# Fitting a minibinder to a putative metal-dependent hydrolase

A phenylalanine sits in a loop just past the end of a helix on our target, a putative metal-dependent hydrolase. Its ring marks one edge of a mostly helical site where hydrophobic and charged side chains lie side by side. What does such a surface ask of an 82-residue minibinder?

Target sequence: MNVDTLKYPVGKFEIPEVISEKDINEAITILEVFPEQLKLLTFNLSEDELDTPYREGSWTIRQLVHHISDSHHHSYNRIRWALSEDNPMIKAYNQDAFAELEDYKTWPISWSLSHLEAVHHKLVNLLRMLTDEQWNRRFQHPEMENGMSLKELALMYAWHSMHHYAHIKNAVR

Starting binder: GDEDVPAYLAAAKKNAGNPAKVLEILKRAAENRGIDISEFKPPDPDDPKKNALSFIEWLFEQPEKLSRPFAKMLLEVAKLVR

Computed backbone of the complex, before any changes:
Amino acid sequence: MNVDTLKYPVGKFEIPEVISEKDINEAITILEVFPEQLKLLTFNLSEDELDTPYREGSWTIRQLVHHISDSHHHSYNRIRWALSEDNPMIKAYNQDAFAELEDYKTWPISWSLSHLEAVHHKLVNLLRMLTDEQWNRRFQHPEMENGMSLKELALMYAWHSMHHYAHIKNAVR
Amino acid sequence: GDEDVPAYLAAAKKNAGNPAKVLEILKRAAENRGIDISEFKPPDPDDPKKNALSFIEWLFEQPEKLSRPFAKMLLEVAKLVR
Repeated sequence: MNVDTLKYPVGKFEIPEVISEKDINEAITILEVFPEQLKLLTFNLSEDELDTPYREGSWTIRQLVHHISDSHHHSYNRIRWALSEDNPMIKAYNQDAFAELEDYKTWPISWSLSHLEAVHHKLVNLLRMLTDEQWNRRFQHPEMENGMSLKELALMYAWHSMHHYAHIKNAVR
Repeated sequence: GDEDVPAYLAAAKKNAGNPAKVLEILKRAAENRGIDISEFKPPDPDDPKKNALSFIEWLFEQPEKLSRPFAKMLLEVAKLVR
């Protein structure tokens, strides 16, 4: 088994040279239904299953669910910063350090599943209201040389949703 | 499309004890959305519960063909059938 296939079950995210309206609409639909997808994979898991790594050497499924909700809340705020400020530098966070905190290790995933549902409802509604000019607004990230437009962000978080969906799906087989 | 979701959910709830009928209801709902269900291959002809749950999972692997109301219905039906 190729280790990259286990780590990147839907491939690594790559920013396309051209992002079409169809690409954007598909990304929005993926984001719209993702909270229900994630609930489908996780509503039946026991505490022991939640506390099992989703692949060798990874976080547990519990840690991953909490990560997803935090990561997607950050994406929602990054959109709002890009809309309210001119090309802002956003704050990076250490996701591995967050995952080692007590809340990620022990708290009920239902709290993060509810949080994710609300975040995605707001995220999708906001994305559907953006004008062409707003879609081209950018933010900068200290770990990204060129920053990111809001189009690129939408595609990245649709990929991120499918990426972690695949991790959990493979783990609960 | 989503205006018929409440009717399909009600029909699935009425038939919750019959997973084969639930699958039939879900296939009709998917067809009404223009989803080509001919590609779905039920995993076990003798296990209607498994087939219904597998169909729901198969639909979620095509999230771009769903909507939030339809996805919520699928999740509720999965909980009923399990």

Every structure and every effect on binding described here comes from computation, not from experiment. Each mutant carries one mutation in the binder and is compared with the baseline, the best design up to that point.

## 1. p.Leu75Glu

What happens when a leucine in the binder's fourth helix becomes glutamate? The mutant ranks far worse. Leu75 rests against target Lys39 and Leu40, whereas the glutamate version cannot be placed reliably on the target. A nearby lysine might seem to invite an acid, but the cost of burying a charge beside Leu40 probably outweighs that attraction.

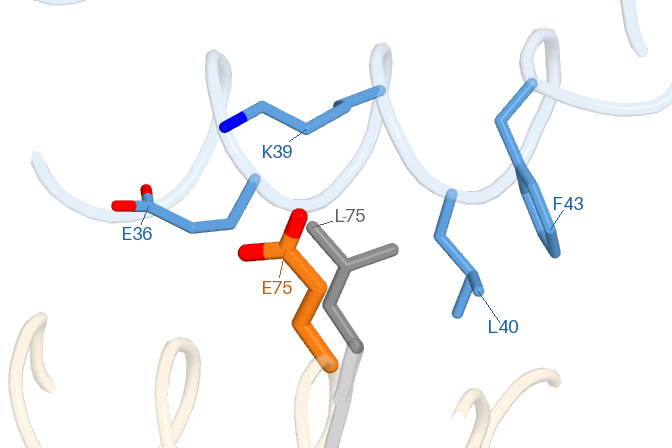
The p.Leu75Glu site, with the old side chain in gray, the new one in orange, and target Glu36, Lys39, Leu40 and Phe43 in blue. The close-ups each come from a single predicted structure, whose polar contacts are dashed; some don't hold up in repeat predictions, and the text doesn't count them.

## 2. p.Ala78Gln

One turn along the same helix, how does glutamine do in place of alanine? It ranks much worse. Binder Ala78 only grazes target Leu40 and Phe43, and with glutamine no trustworthy complex emerges. A likely reason is that these hydrophobic neighbours offer a polar amide no hydrogen bonds to replace those it makes with water.

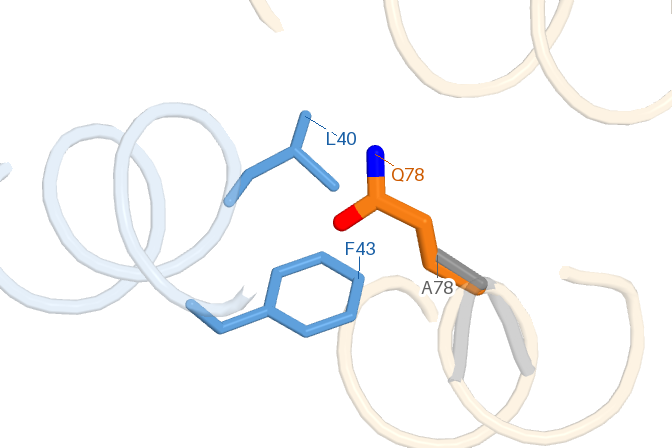
The p.Ala78Gln mutant overlaid on the baseline's pose, beside target Leu40 and Phe43.

## 3. p.Arg68Val

Suppose an arginine early in the fourth helix shrinks to valine: where does that leave us? The ranking hardly moves, and the baseline stays.

Binder Arg68 forms a salt bridge with target Glu117, a hydrogen bond to His121 and a backbone hydrogen bond to Glu32. Valine keeps only packing against Glu32. Elsewhere, binder Pro63 and Leu66 gain contact with target Val33 as Ala71 loses it, and binder Lys72 approaches the like charge of target Lys39. Either the arginine's polar bonds contribute little, or the new packing offsets their loss.

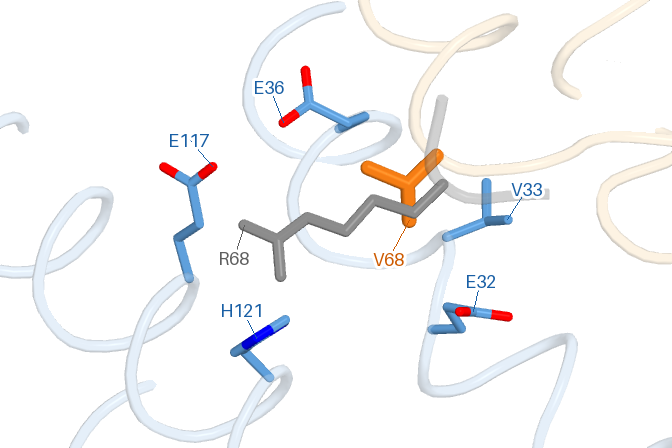
The p.Arg68Val site with target Glu32, Val33, Glu117 and His121.

## 4. p.Arg68Phe

And if the same arginine becomes phenylalanine? This time the design ranks far worse, with no dependable bound arrangement. Valine gives up the bonds to target Glu117 and His121 at no overall cost, so their loss alone is an unlikely explanation. The broad, rigid ring may simply fail to fit where a small or flexible side chain can.

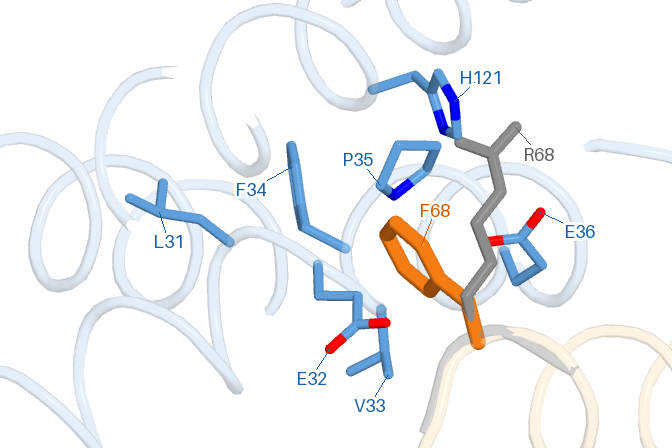
The p.Arg68Phe mutant superimposed on the baseline's pose, near target Glu32, Val33, Glu36 and His121.

## 5. p.Glu64Arg

Does reversing a charge in the loop before the binder's fourth helix matter? The mutant ranks about level with the baseline and is not kept. Binder Glu64 brushes target Glu26 and Thr29, while arginine lies against Glu26 and Ile30. No salt bridge forms, and the added contact may be too exposed to count for much.

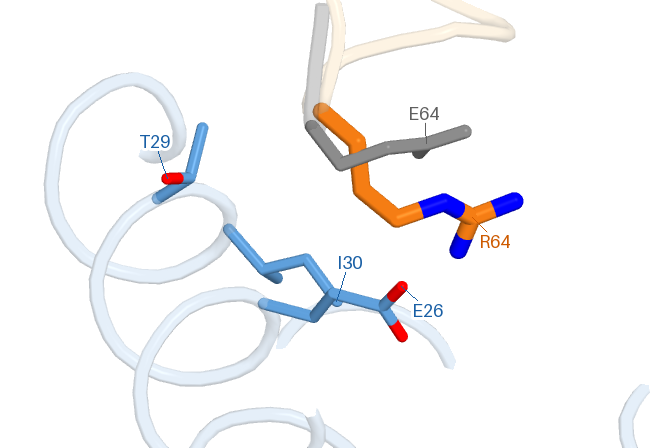
The p.Glu64Arg site with target Glu26, Thr29 and Ile30.

## 6. p.Leu66Ala

What comes of trimming a leucine in that loop to alanine? The design ranks worse. Binder Leu66 makes only glancing contact with target Thr29 and Val33. Alanine settles against Val33, but binder Phe60 loses its backbone hydrogen bond to target Gln37. The leucine may help shape the loop and so position its neighbours.

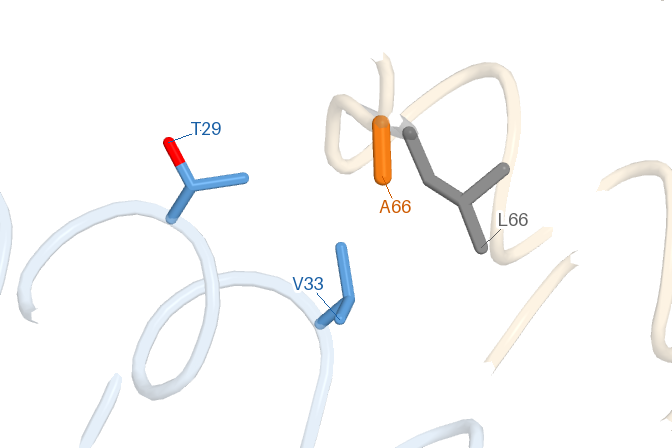
The p.Leu66Ala site beside target Thr29 and Val33.

## 7. p.Ile56Trp

Moving to the binder's third helix, how does tryptophan compare with isoleucine? It ranks far worse. Both side chains contact target Leu40, but with tryptophan the binder shifts. Its Phe60 leaves target Glu36, and its Arg68 loses the hydrogen bonds to Glu32 and His121 while nearing the target's positive Arg128. The large ring seems to find room only by displacing the rest of the interface.

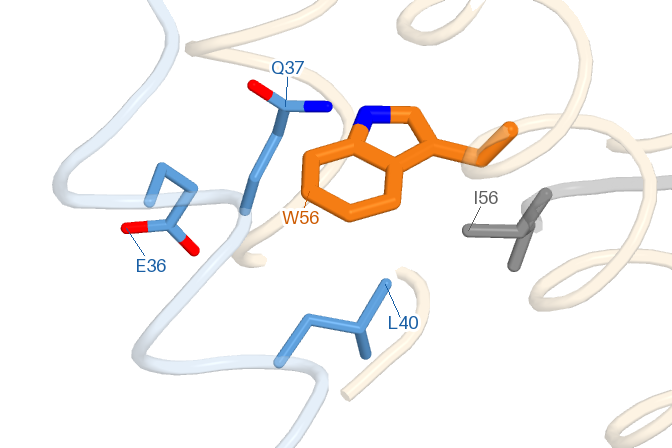
The p.Ile56Trp site with target Glu36, Gln37 and Leu40.

## 8. p.Glu61Tyr

What would you expect from exchanging a third-helix glutamate for tyrosine? The result is a much worse ranking. Binder Glu61 lies along target Lys169 and forms a salt bridge with it, while the mutant has no convincing placement. Tyrosine cannot supply the negative charge, which suggests that this pairing helps locate the binder.

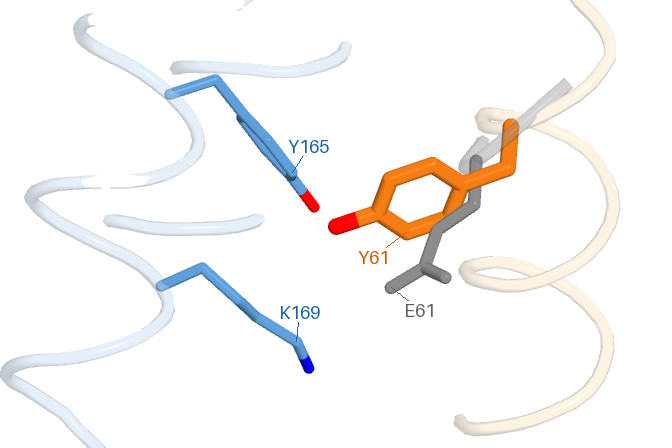
The p.Glu61Tyr site facing target Tyr165 and Lys169.

## 9. p.Phe60Asn

Next door, what if phenylalanine gives way to asparagine? The mutant ranks far better and becomes the baseline.

Binder Phe60 presses against target Glu36, Gln37 and Leu40, with a backbone hydrogen bond to Gln37. Asparagine retains all of this except the Glu36 contact, and adds hydrogen bonds to the backbone of Gln37 and to target Tyr165. The gain comes even though binder Arg68 loses its backbone bond to Glu32 and binder Lys72 its salt bridge to Glu36. The small amide probably satisfies polar groups that the ring cannot.

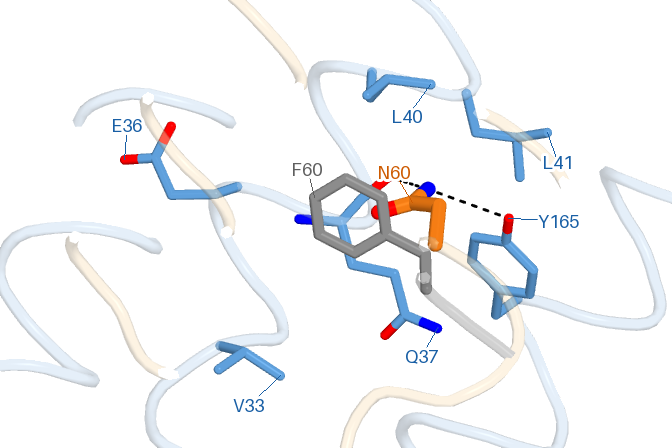
The p.Phe60Asn site among target Glu36, Gln37, Leu40 and Tyr165.

## 10. p.Arg82Tyr

With Asn60 in place, how does tyrosine fare at the binder's C-terminus? It ranks better, and we carry it forward. In the baseline, Arg82 contacts only target Asn44, whereas tyrosine reaches Phe43 as well. Binder Leu75 meanwhile loses contact with Phe43, and binder Glu64 comes to rest on target Glu26. Pairing an aromatic ring with the target's loop phenylalanine plausibly explains the gain.

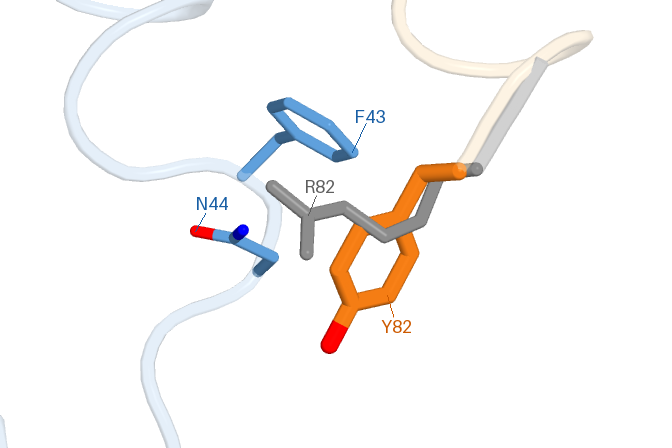
The p.Arg82Tyr site with target Phe43 and Asn44.

## 11. p.Leu75Glu

How does glutamate at position 75 behave in a binder that now carries Asn60 and Tyr82? Once again it ranks far worse. The leucine still sits against target Lys39 and Leu40, and replacing it again leaves the docking uncertain. The same result in two backgrounds strengthens the case for a hydrophobic side chain here.

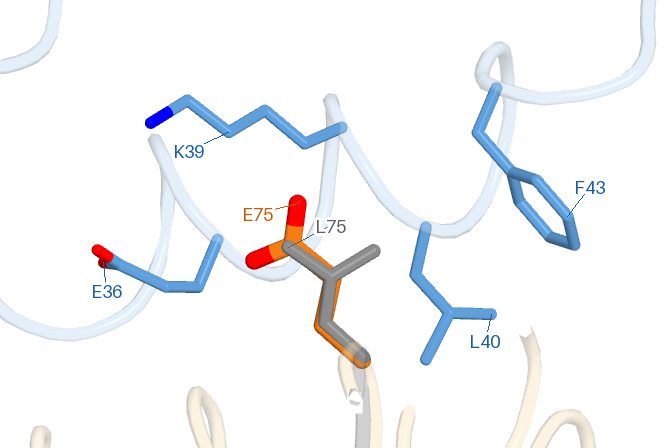
The p.Leu75Glu mutant overlaid on the baseline's pose, with target Glu36, Lys39, Leu40 and Phe43.

## 12. p.Glu61Asp

What difference does shortening the binder's Glu61 by one methylene make? The mutant ranks better, so Asp61 joins the baseline. Both acids form a salt bridge with target Lys169, but aspartate makes a hydrogen bond to Tyr165 where glutamate merely leans on it. The shorter side chain appears to put its carboxylate within reach of both partners.

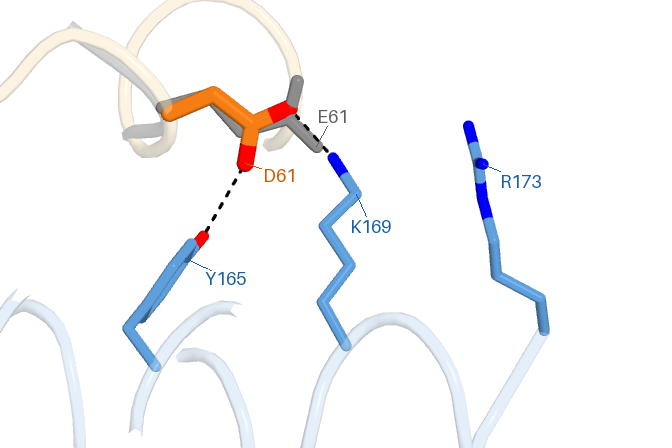
The p.Glu61Asp site with target Tyr165, Lys169 and Arg173.

## 13. p.Asp61Tyr

And if that aspartate now becomes tyrosine? The design ranks much worse. The ring lies against target Met162, Tyr165 and Lys169, and binder Pro63 also reaches Met162, but the salt bridge and hydrogen bond are gone. Since tyrosine loses to both acids, extra packing seems a poor substitute for charge at this position.

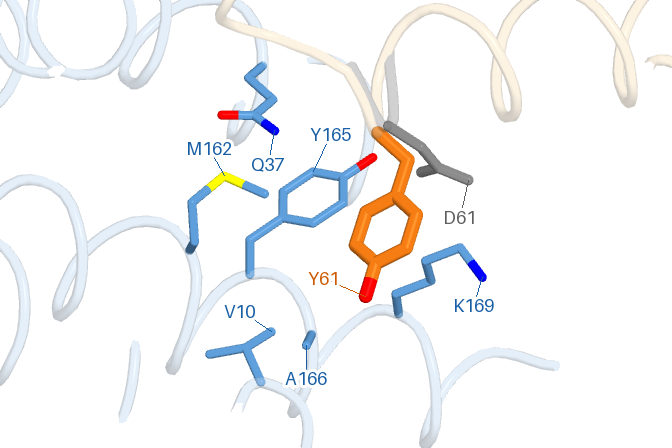
The p.Asp61Tyr site among target Gln37, Met162, Tyr165 and Lys169.

## 14. p.Lys72Glu

Back on the fourth helix, what follows from turning lysine into glutamate? The ranking is essentially unchanged, and we keep lysine. In this baseline, binder Lys72 touches target Glu36 without a salt bridge, so there is none to lose. Glutamate preserves the contact but brings like charges together, a repulsion that water may screen.

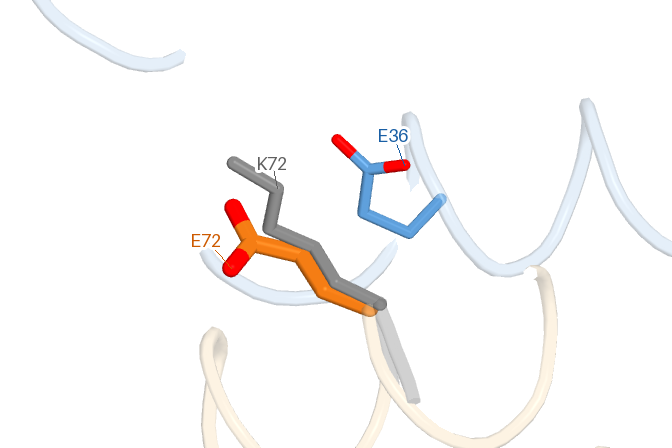
The p.Lys72Glu site beside target Glu36.

## 15. p.Ala71Arg

How does arginine do in place of the adjacent alanine? It ranks far worse. Binder Ala71 nestles against target Glu36, and arginine extends that contact to Val33 and Gln37, though without a salt bridge. At the same time, binder Pro63 parts from target Ile30 and binder Ala78 from target Leu40. The long side chain probably wedges the two surfaces apart.

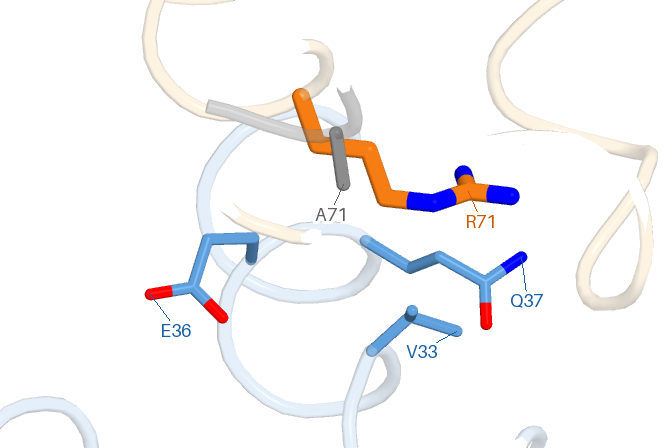
The p.Ala71Arg site with target Val33, Glu36 and Gln37.

## 16. p.Lys79Ile

Near the end of the fourth helix, what happens when lysine becomes isoleucine? A far worse ranking follows. Binder Lys79 lies against target Phe43, and the mutant yields no reliable complex, so the contacts cannot tell us why. Perhaps a flexible lysine can drape over the ring in a way that a shorter, β-branched side chain cannot.

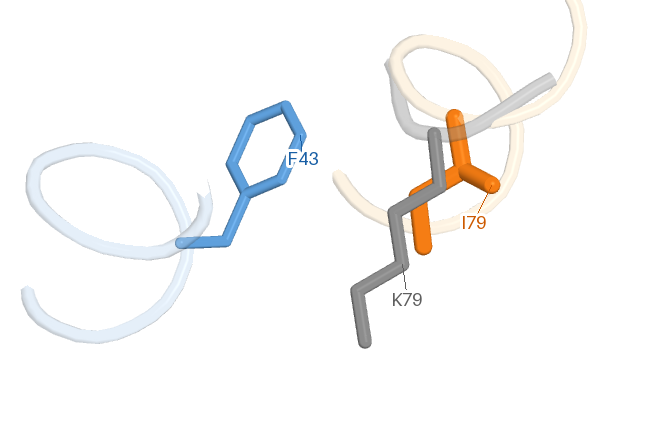
The p.Lys79Ile mutant superimposed on the baseline's pose, beside target Phe43.

## 17. p.Ala78Met

Returning to binder position 78, what does methionine do? It ranks about the same as alanine, which stays. Both contact target Leu40 and Phe43, so the longer chain finds no new partner. Its tolerance suggests that glutamine's trouble is polarity more than size, although the two mutations are made on different baselines.

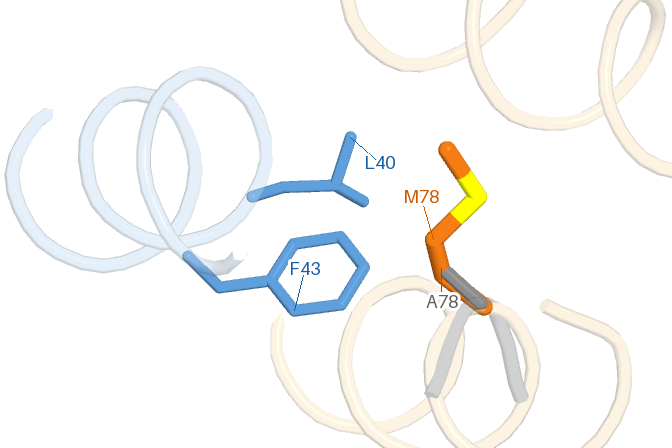
The p.Ala78Met site with target Leu40 and Phe43.

## The resulting design

The best design combines p.Phe60Asn, p.Glu61Asp and p.Arg82Tyr. It ranks far better than the starting binder, and its interface is predicted with confidence.

Final binder: GDEDVPAYLAAAKKNAGNPAKVLEILKRAAENRGIDISEFKPPDPDDPKKNALSFIEWLNDQPEKLSRPFAKMLLEVAKLVY

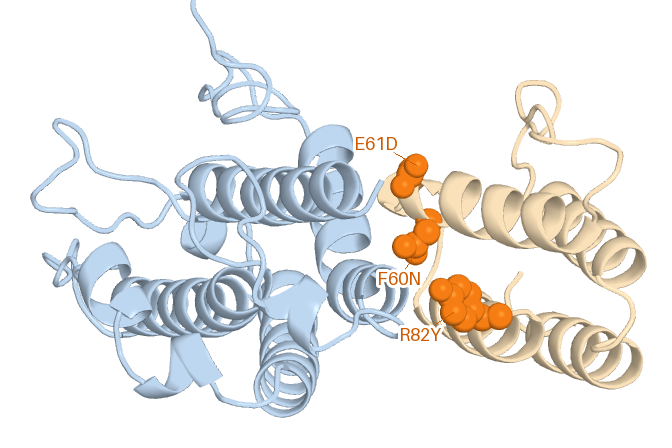
The whole final complex, with the target in pale blue, the binder in pale orange, and the side chains that differ from the start as orange spheres.

## What does this target want?

The predictions favor short polar side chains on the binder's third helix: asparagine at 60 to hydrogen bond with target Gln37 and Tyr165, and an acid at 61, preferably aspartate, to engage Tyr165 and Lys169. The aromatic residues tried at these positions rank far worse.

Around target Leu40 and Phe43, they favor close nonpolar packing, supplied by binder Ile56, Leu75, alanine or methionine at 78, the long chain of Lys79 and a tyrosine at 82. Glutamate at 75, glutamine at 78 and isoleucine at 79 are all choices to avoid.

The binder has some freedom at 64 and 72, where charge reversal changes little, and at 68, where valine matches arginine. Its Leu66 is better kept than trimmed. Finally, the predictions disfavor tryptophan at 56, phenylalanine at 68 and arginine at 71: on this surface, a bulky side chain can cost more in overall fit than it gains in local contact.